# Designing a nanobody against a DUF3224 protein

The target is a DUF3224 domain-containing protein from Hyphomicrobiales, and the sequence used may be just one domain of it. The binding site spans several strands and loops, mixing hydrophobic side chains with acidic and polar ones.

Target sequence: MTLYRYHLEFDGKVSPQDDMGEQMGIEAEAKVGPGFDAAIGAEGTTAKFACLVMNDMDGSFTLQGEVTLAGGTLAVSTYRPSSLEESPDTTIQHGTAECRIDSGTGSFSGASGIVTFNFTVDEDARFTDLQTGLIFIG

Starting nanobody: DVQLQESGGGLVQAGGSLRLSCAASGSLLDALAVGWWRQAPGKEREFVARIINRRIRFLADSVKGRFTISIDSAENTLALQMNRLKPEDTAVYYCFAYWSTEYWGQGTQVTVSS

Predicted complex (target, then binder):
Amino acid sequence: MTLYRYHLEFDGKVSPQDDMGEQMGIEAEAKVGPGFDAAIGAEGTTAKFACLVMNDMDGSFTLQGEVTLAGGTLAVSTYRPSSLEESPDTTIQHGTAECRIDSGTGSFSGASGIVTFNFTVDEDARFTDLQTGLIFIG
Amino acid sequence: DVQLQESGGGLVQAGGSLRLSCAASGSLLDALAVGWWRQAPGKEREFVARIINRRIRFLADSVKGRFTISIDSAENTLALQMNRLKPEDTAVYYCFAYWSTEYWGQGTQVTVSS
């Protein structure tokens, strides 16, 4: 059993995929810091995150997405609905999400585990996420 | 029975400003999306600006930097501040909101003269 760990700060944008915002897309990138396994990436390389968010009328959402790291990709989806909350700073909304790792490619073939999100979205659709992952192989 | 009512339209010279307002009978903060679309004579209705999930603003490229969209939660009104108006902005402007179904206002005319 191999365990990879990462923590990365992703920055990107949210965009509506339909007129009503029932489906939103996120595309974001992070620079990998020092001290991670080569499968996560060498310092200074770019990790990517992209997903489709499905909003519900009660303020909850689910997501399905992909994390791209140096060694391969991880497909992820939410365990249960998450929500976007108002912040004390009313120009920012914040939230958390917990995703299972559904599958992986390359170095992450056969992966399972969890990816967690601690994020903000501002009034200009800027997405910032302190993302952590636990990736189990074998 | 939700109703949306626009106001603030009118005739203005190019370079001028107008502020459109939309009064709503339902809570604007509870809508997934609220916004403004416009339709010029002989053209299809086009997106102008919207707010999704209460605070996330999206504007059409043609109005970025000139128009601002906001919700006044105390008055439950949706506003469109239109600055540096151009003749191309001449249209009927429609207030729009989504609470599981779409709701549209009757429209307000904006005319920008050269």
């Amino acid at each position: 059993m191999t365990l990879y760990r990462y923590h990365l700060e992703f920055d990107g944008k949210v965009s509506p995929q339909d007129d009503m915002g029932e489906q939103m897309g996120i595309e974001a990138e992070a620079k990998v810091g020092p001290g991670f396994d080569a499968a996560i990436g060498a310092e200074g390389t770019t990790a990517k995150f992209a997903c489709l968010v499905m909003n519900d009328m009660d303020g909850s959402f689910t997501l399905q997405g992909e994390v791209t790291l140096a060694g391969g990709t991880l497909a992820v989806s939410t365990y249960r609905p998450s929500s976007l909350e108002e912040s004390p700073d009313t120009t920012i909304q914040h939230g958390t999400a917990e995703c299972r790792i559904d599958s992986g490619t390359g170095s992450f073939s056969g992966a399972s585990g969890i990816v967690t999100f601690n994020f903000t979205v501002d009034e200009d659709a800027r997405f910032t996420d302190l993302q952590t992952g636990l990736i189990f192989i074998g | 029975d939700v109703q949306l009512q626009e106001s603030g339209g009118g005739l203005v010279q190019a370079g001028g400003s107008l502020r459109l307002s939309c009064a709503a009978s339902g809570s604007l903060l509870d809508a997934l999306a609220v916004g403004w679309w416009r339709q010029a004579p002989g053209k299809e209705r086009e997106f102008v600006a919207r707010i999704i999930n209460r605070r996330i603003r999206f504007l059409a490229d043609s109005v970025k930097g000139r128009f601002t969209i906001s919700i006044d939660s105390a008055e439950n009104t949706l506003a469109l501040q239109m600055n540096r108006l151009k003749p191309e902005d001449t249209a009927v402007y429609y207030c729009f909101a989504y609470w599981s179904t779409e709701y549209w206002g009757q429209g307000t005319q904006v005319t920008v003269s050269s």

Every structure and outcome here is a computer prediction, not a measurement of binding. Each candidate adds replacements to the template, the best design so far. Numbering runs sequentially along each chain rather than following an antibody scheme. Target residues are always marked as such; all others are the nanobody's.

## 1. What does R57K + S100G do?

It is expected to help. In CDR2, K57 gives up arginine's packing and salt bridge with target E123 but keeps the backbone-to-backbone hydrogen bond, which needs no particular side chain. In CDR3, G100 only grazes target M57, as serine did. These contacts do not explain the gain. Both replacements enter the template.

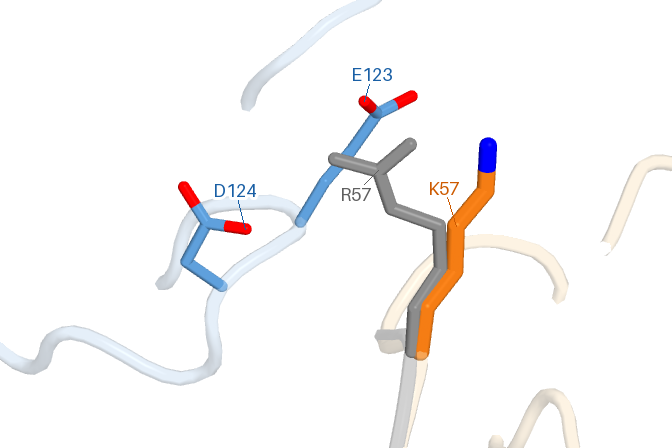
R57K beside target E123 and D124, with the old side chain gray, the new one orange and target residues blue. In every panel, a dashed line is a polar contact in that particular model; the text counts only contacts that most of the models share.

## 2. How does R54S + G100S fare?

This pair is expected to hurt badly. R54 in CDR2 brushes target E86 and Q93, while serine makes no lasting contact. Position 100 still skims target M57. Losing a positive charge near an acidic loop may matter, though such light contacts hardly account for the drop.

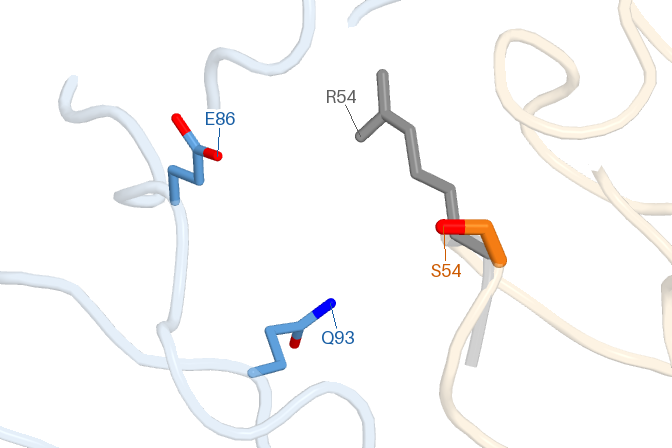
R54S with target E86 and Q93.

## 3. What follows from A33Y + I56H?

It is expected to hurt severely, and the complex can no longer be modelled with confidence. In the template, A33 in CDR1 rests against target M20, and I56 in CDR2 against target V121 and A125. A bulky tyrosine or a polar histidine might disturb these nonpolar contacts, but neither is tested alone.

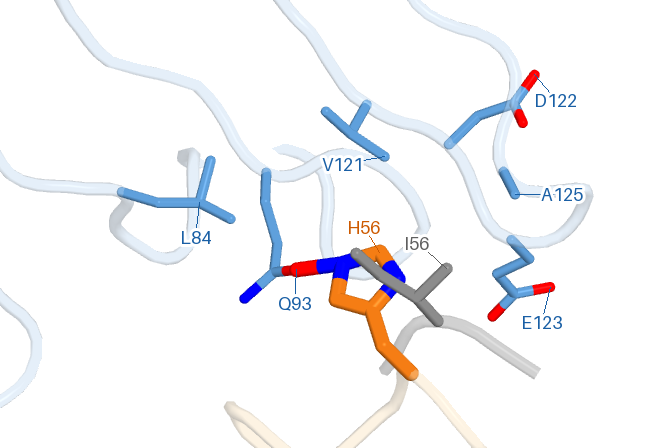
I56H with target L84, Q93, V121, D122, E123 and A125.

## 4. What about R50K + R55K?

It is expected to make little difference, so the template stays. Both lysines, in CDR2, preserve the positive charge. K50 keeps its contact with target P16 and its hydrogen bond to the target D19 backbone, but loses the salt bridge and packing there. K55 retains the salt bridge to target E86 and the bond to the target T90 backbone, while its packing shifts toward target T91 and E123. N53 leaves target L84.

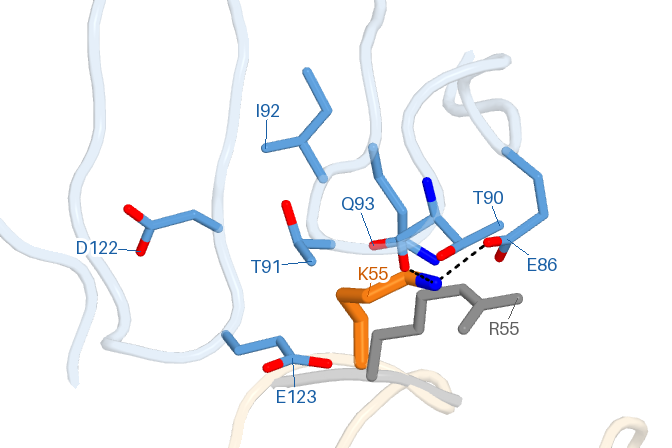
R55K among target E86, T90, T91, I92, Q93, D122 and E123.

## 5. How does Y98W + E102A compare?

These CDR3 replacements are expected to hurt a great deal. W98, like tyrosine, lies against target M20 and E22 and hydrogen-bonds to the latter. A102 loses glutamate's contact with target M20. The shorter side chain may leave that methionine less covered, although a poorer tryptophan fit cannot be excluded.

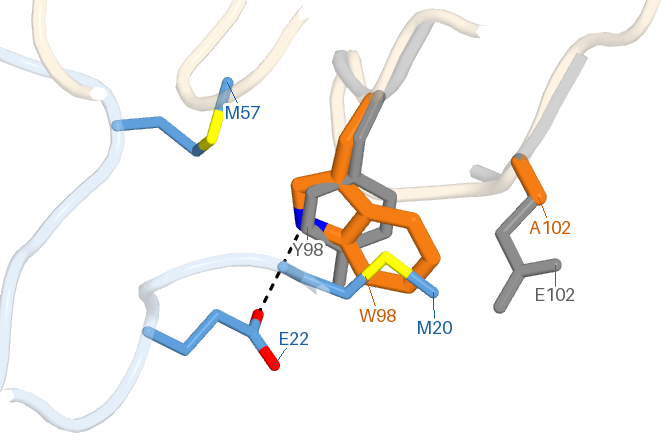
Y98W + E102A near target M20, E22 and M57.

## 6. What happens with R50Y + N53S?

The change is expected to hurt. Y50 still touches target P16 but loses all of arginine's interactions with target D19, an acidic residue that plausibly prefers a cationic partner. In CDR2, the shorter S53 keeps its backbone bond to target Q93 but no longer reaches target L84.

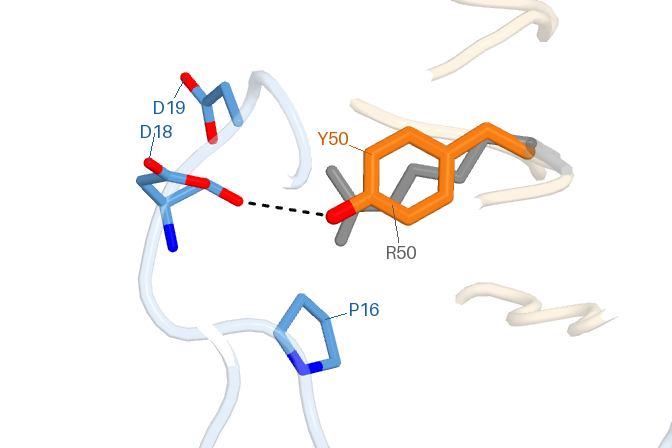
R50Y facing target P16, D18 and D19.

## 7. What is the effect of A33V + R55G?

It is expected to hurt substantially. V33 touches target M20 as alanine does, but G55 only grazes target Q93 and E123. Gone are the salt bridge to target E86 and the bond to target T90, a likely source of the damage. L32 also slips off target G21.

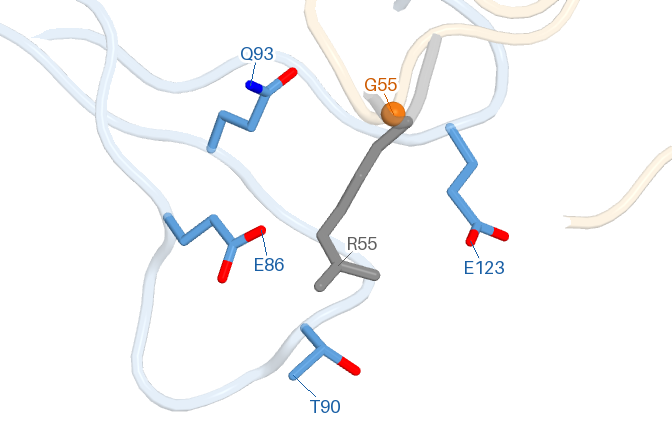
R55G with target E86, T90, Q93 and E123.

## 8. Where does R55F + F58L lead?

This CDR2 pair is also expected to hurt badly. F55 lies against target Q93 but cannot supply arginine's charge or hydrogen bond. The smaller L58 keeps target P16 while losing target M24 and A125. I56 gains target V14, but R50 leaves target P16 and N53 loses target L84 and Q93, suggesting that the whole loop sits differently.

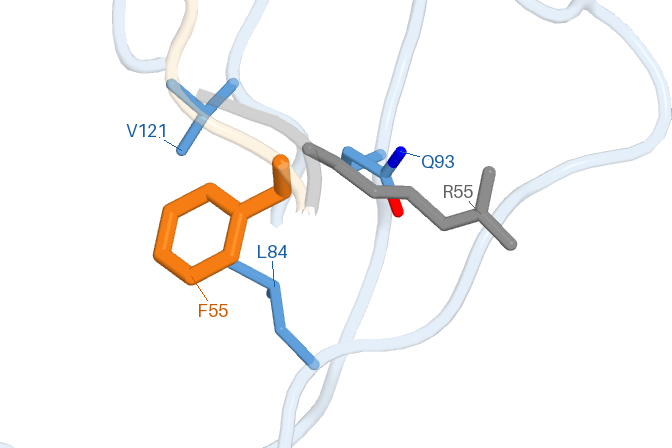
R55F near target L84, Q93 and V121, with the old binder laid onto the new pose.

## 9. What does A33S + N53S + R54Y do?

Together they are expected to hurt. S33 stays against target M20, and S53 again loses target L84. Y54 packs against and hydrogen-bonds to target E86, which arginine only brushed. That new bond may not make up for the lost charge and packing.

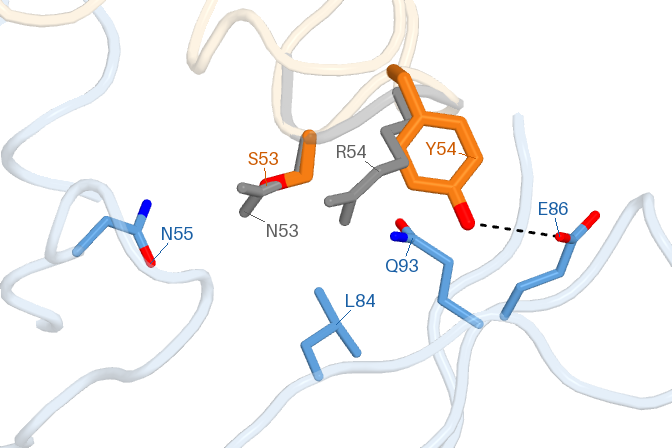
N53S + R54Y with target N55, L84, E86 and Q93.

## 10. How does A31M + N53K + F96L fare?

This set is expected to help. K53 keeps asparagine's contacts with target L84 and Q93, and its long, amine-tipped chain adds hydrogen bonds to target N55 and the target G59 backbone. Position 31 in CDR1 makes no stable contact before or after. In CDR3, L96 takes over phenylalanine's contact with target M20, and W99 now meets target M57. Lysine's reach is a plausible explanation, though it is not isolated. All three join the template.

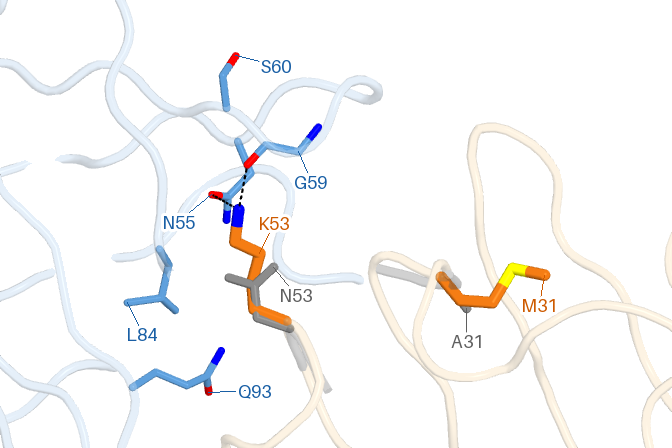
N53K + A31M with target N55, G59, S60, L84 and Q93.

## 11. What follows from L32N + A33I + Y98H?

It is expected to hurt severely, with no reliable binding arrangement predicted. In the template, L32 in CDR1 nestles among target G21, E22, N55 and M57, while A33 and Y98 flank target M20. A polar asparagine, a branched isoleucine and a smaller ring could each upset that fit.

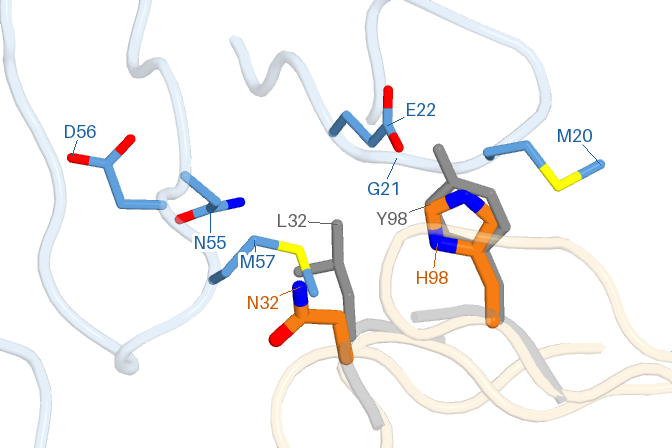
L32N + Y98H near target M20, G21, E22, N55, D56 and M57.

## 12. What about K53P + W99Y?

The pair is expected to hurt. P53 retains only the backbone bond to target Q93, losing target N55, G59 and L84. Y99 lies against target M57 as tryptophan does, and I52 gains target M20. Proline's short ring, which has no hydrogen-bond donor, seems the likelier cause.

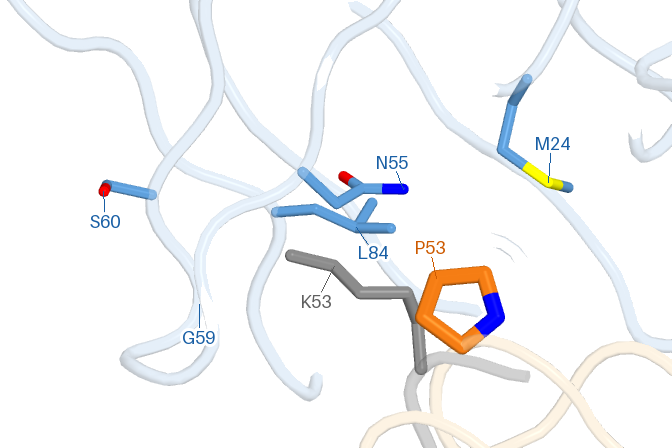
K53P with target M24, N55, G59, S60 and L84.

## 13. How does A33M + W99R compare?

It is expected to help. M33 meets target M20 as alanine did, now with a longer, flexible nonpolar chain. R99 maintains the packing against target M57 and adds a hydrogen bond to its backbone. Its charge may also suit this acidic surface. Either could be responsible, and both are carried forward.

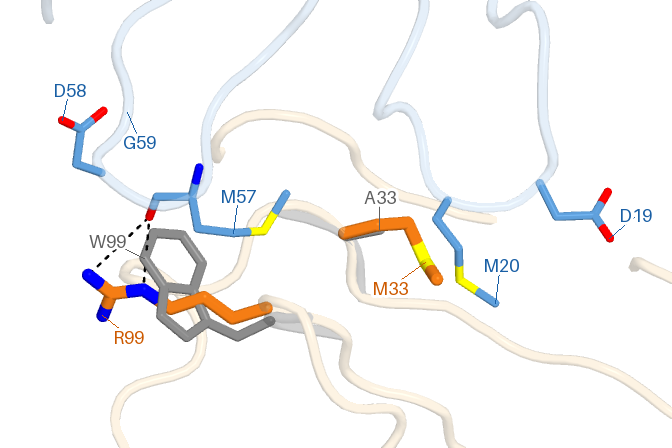
W99R + A33M with target D19, M20, M57, D58 and G59.

## 14. What happens with F58I + Y98D + R99K?

These are expected to hurt greatly, leaving the modelled complex uncertain. In the template, F58 spans target P16, M24 and A125, Y98 covers target M20, E22 and M57, and R99 bonds to target M57. Removing both aromatic rings probably costs packing, and D98 may repel target E22. The effect of K99 cannot be separated.

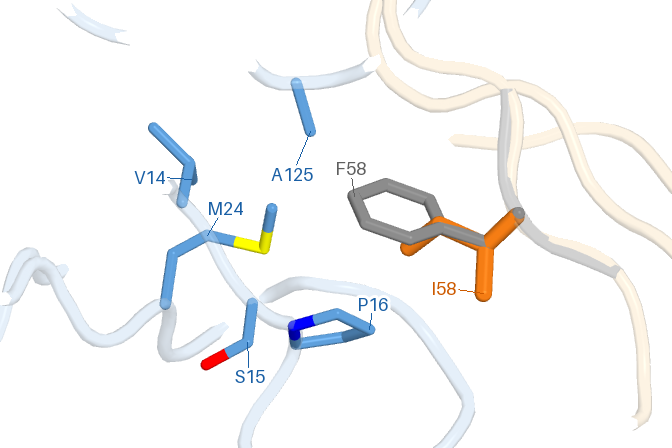
F58I near target V14, S15, P16, M24 and A125, with the variant laid onto the earlier design's pose.

## 15. What is the effect of M31A + M33S + K53N?

The combination is expected to hurt. Position 31 remains out of contact. S33 trades packing against target M20 for a hydrogen bond to its backbone. N53 keeps target L84 and Q93 but loses target N55 and G59, and R99 lets go of target M57. The result fits a benefit from longer side chains at 33 and 53, without separating them.

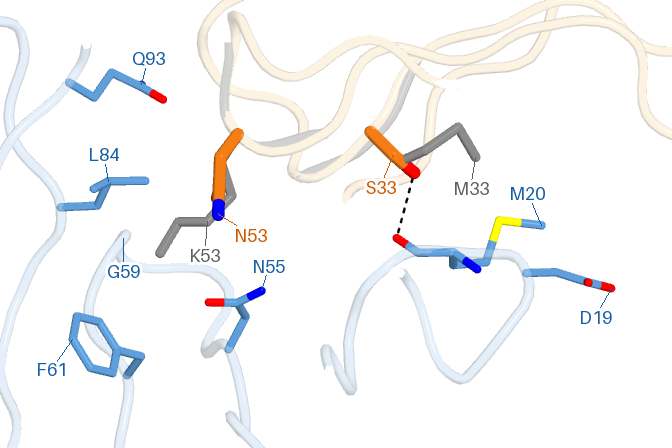
K53N + M33S with target D19, M20, N55, G59, F61, L84 and Q93.

## 16. Where does M33F + R50K lead?

It is expected to hurt. F33 keeps target M20 and adds target D19. K50 matches arginine's contacts in this template, touching target P16 and bonding to the target D19 backbone. Since K50 appears tolerated in candidate 4, the rigid ring is the likelier problem, though no lost contact shows why.

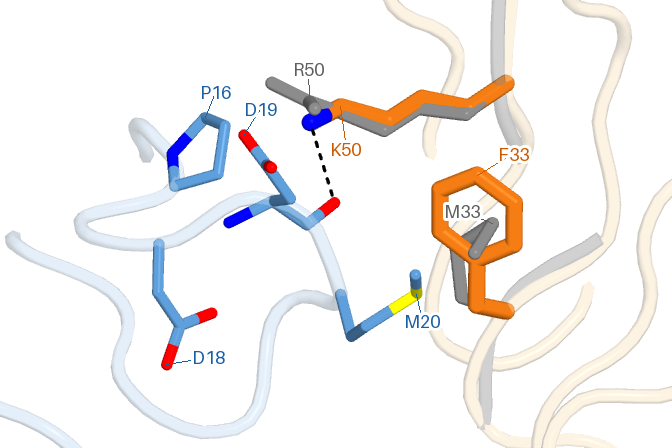
R50K + M33F with target P16, D18, D19 and M20.

## What this target wants from a binder

Candidate 13 is the best design, predicted to be far better than the start and to form a confidently modelled interface. It carries A31M + A33M + N53K + R57K + F96L + W99R + S100G.

Final nanobody: DVQLQESGGGLVQAGGSLRLSCAASGSLLDMLMVGWWRQAPGKEREFVARIIKRRIKFLADSVKGRFTISIDSAENTLALQMNRLKPEDTAVYYCLAYRGTEYWGQGTQVTVSS

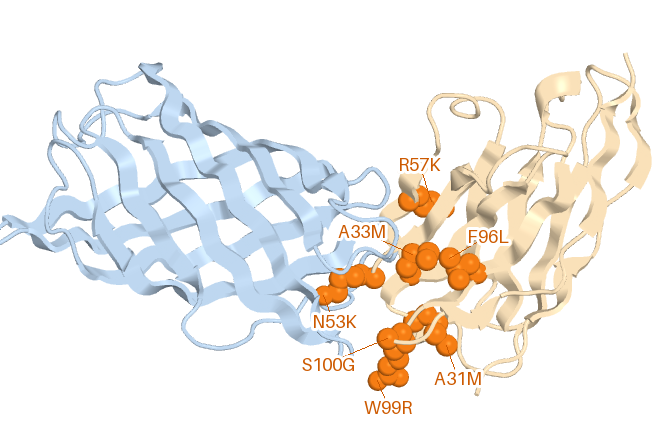
The whole final complex, with the target pale blue, the nanobody pale orange and side chains that differ from the start as orange spheres.

The predictions favor long, positively charged side chains in CDR2: arginine or lysine at 50 for target D19 and at 55 for target E86 and T90, and lysine at 53 for target N55, G59 and L84. Arginine is worth keeping at 54, while 57 seems to contribute mainly through its backbone.

They also favor close packing. M33, L96, Y98 and E102 surround target M20, while L32 and R99 meet target M57. I52 and F58 cover target P16 and M24, and I56 covers target V121 and A125.

The predictions discourage removing the charge at 50, 54 or 55, shortening 53 or 102, placing an aromatic ring at 33, making 32 or 56 polar, and replacing F58 or Y98. Because every candidate combines replacements, each of these preferences remains an inference.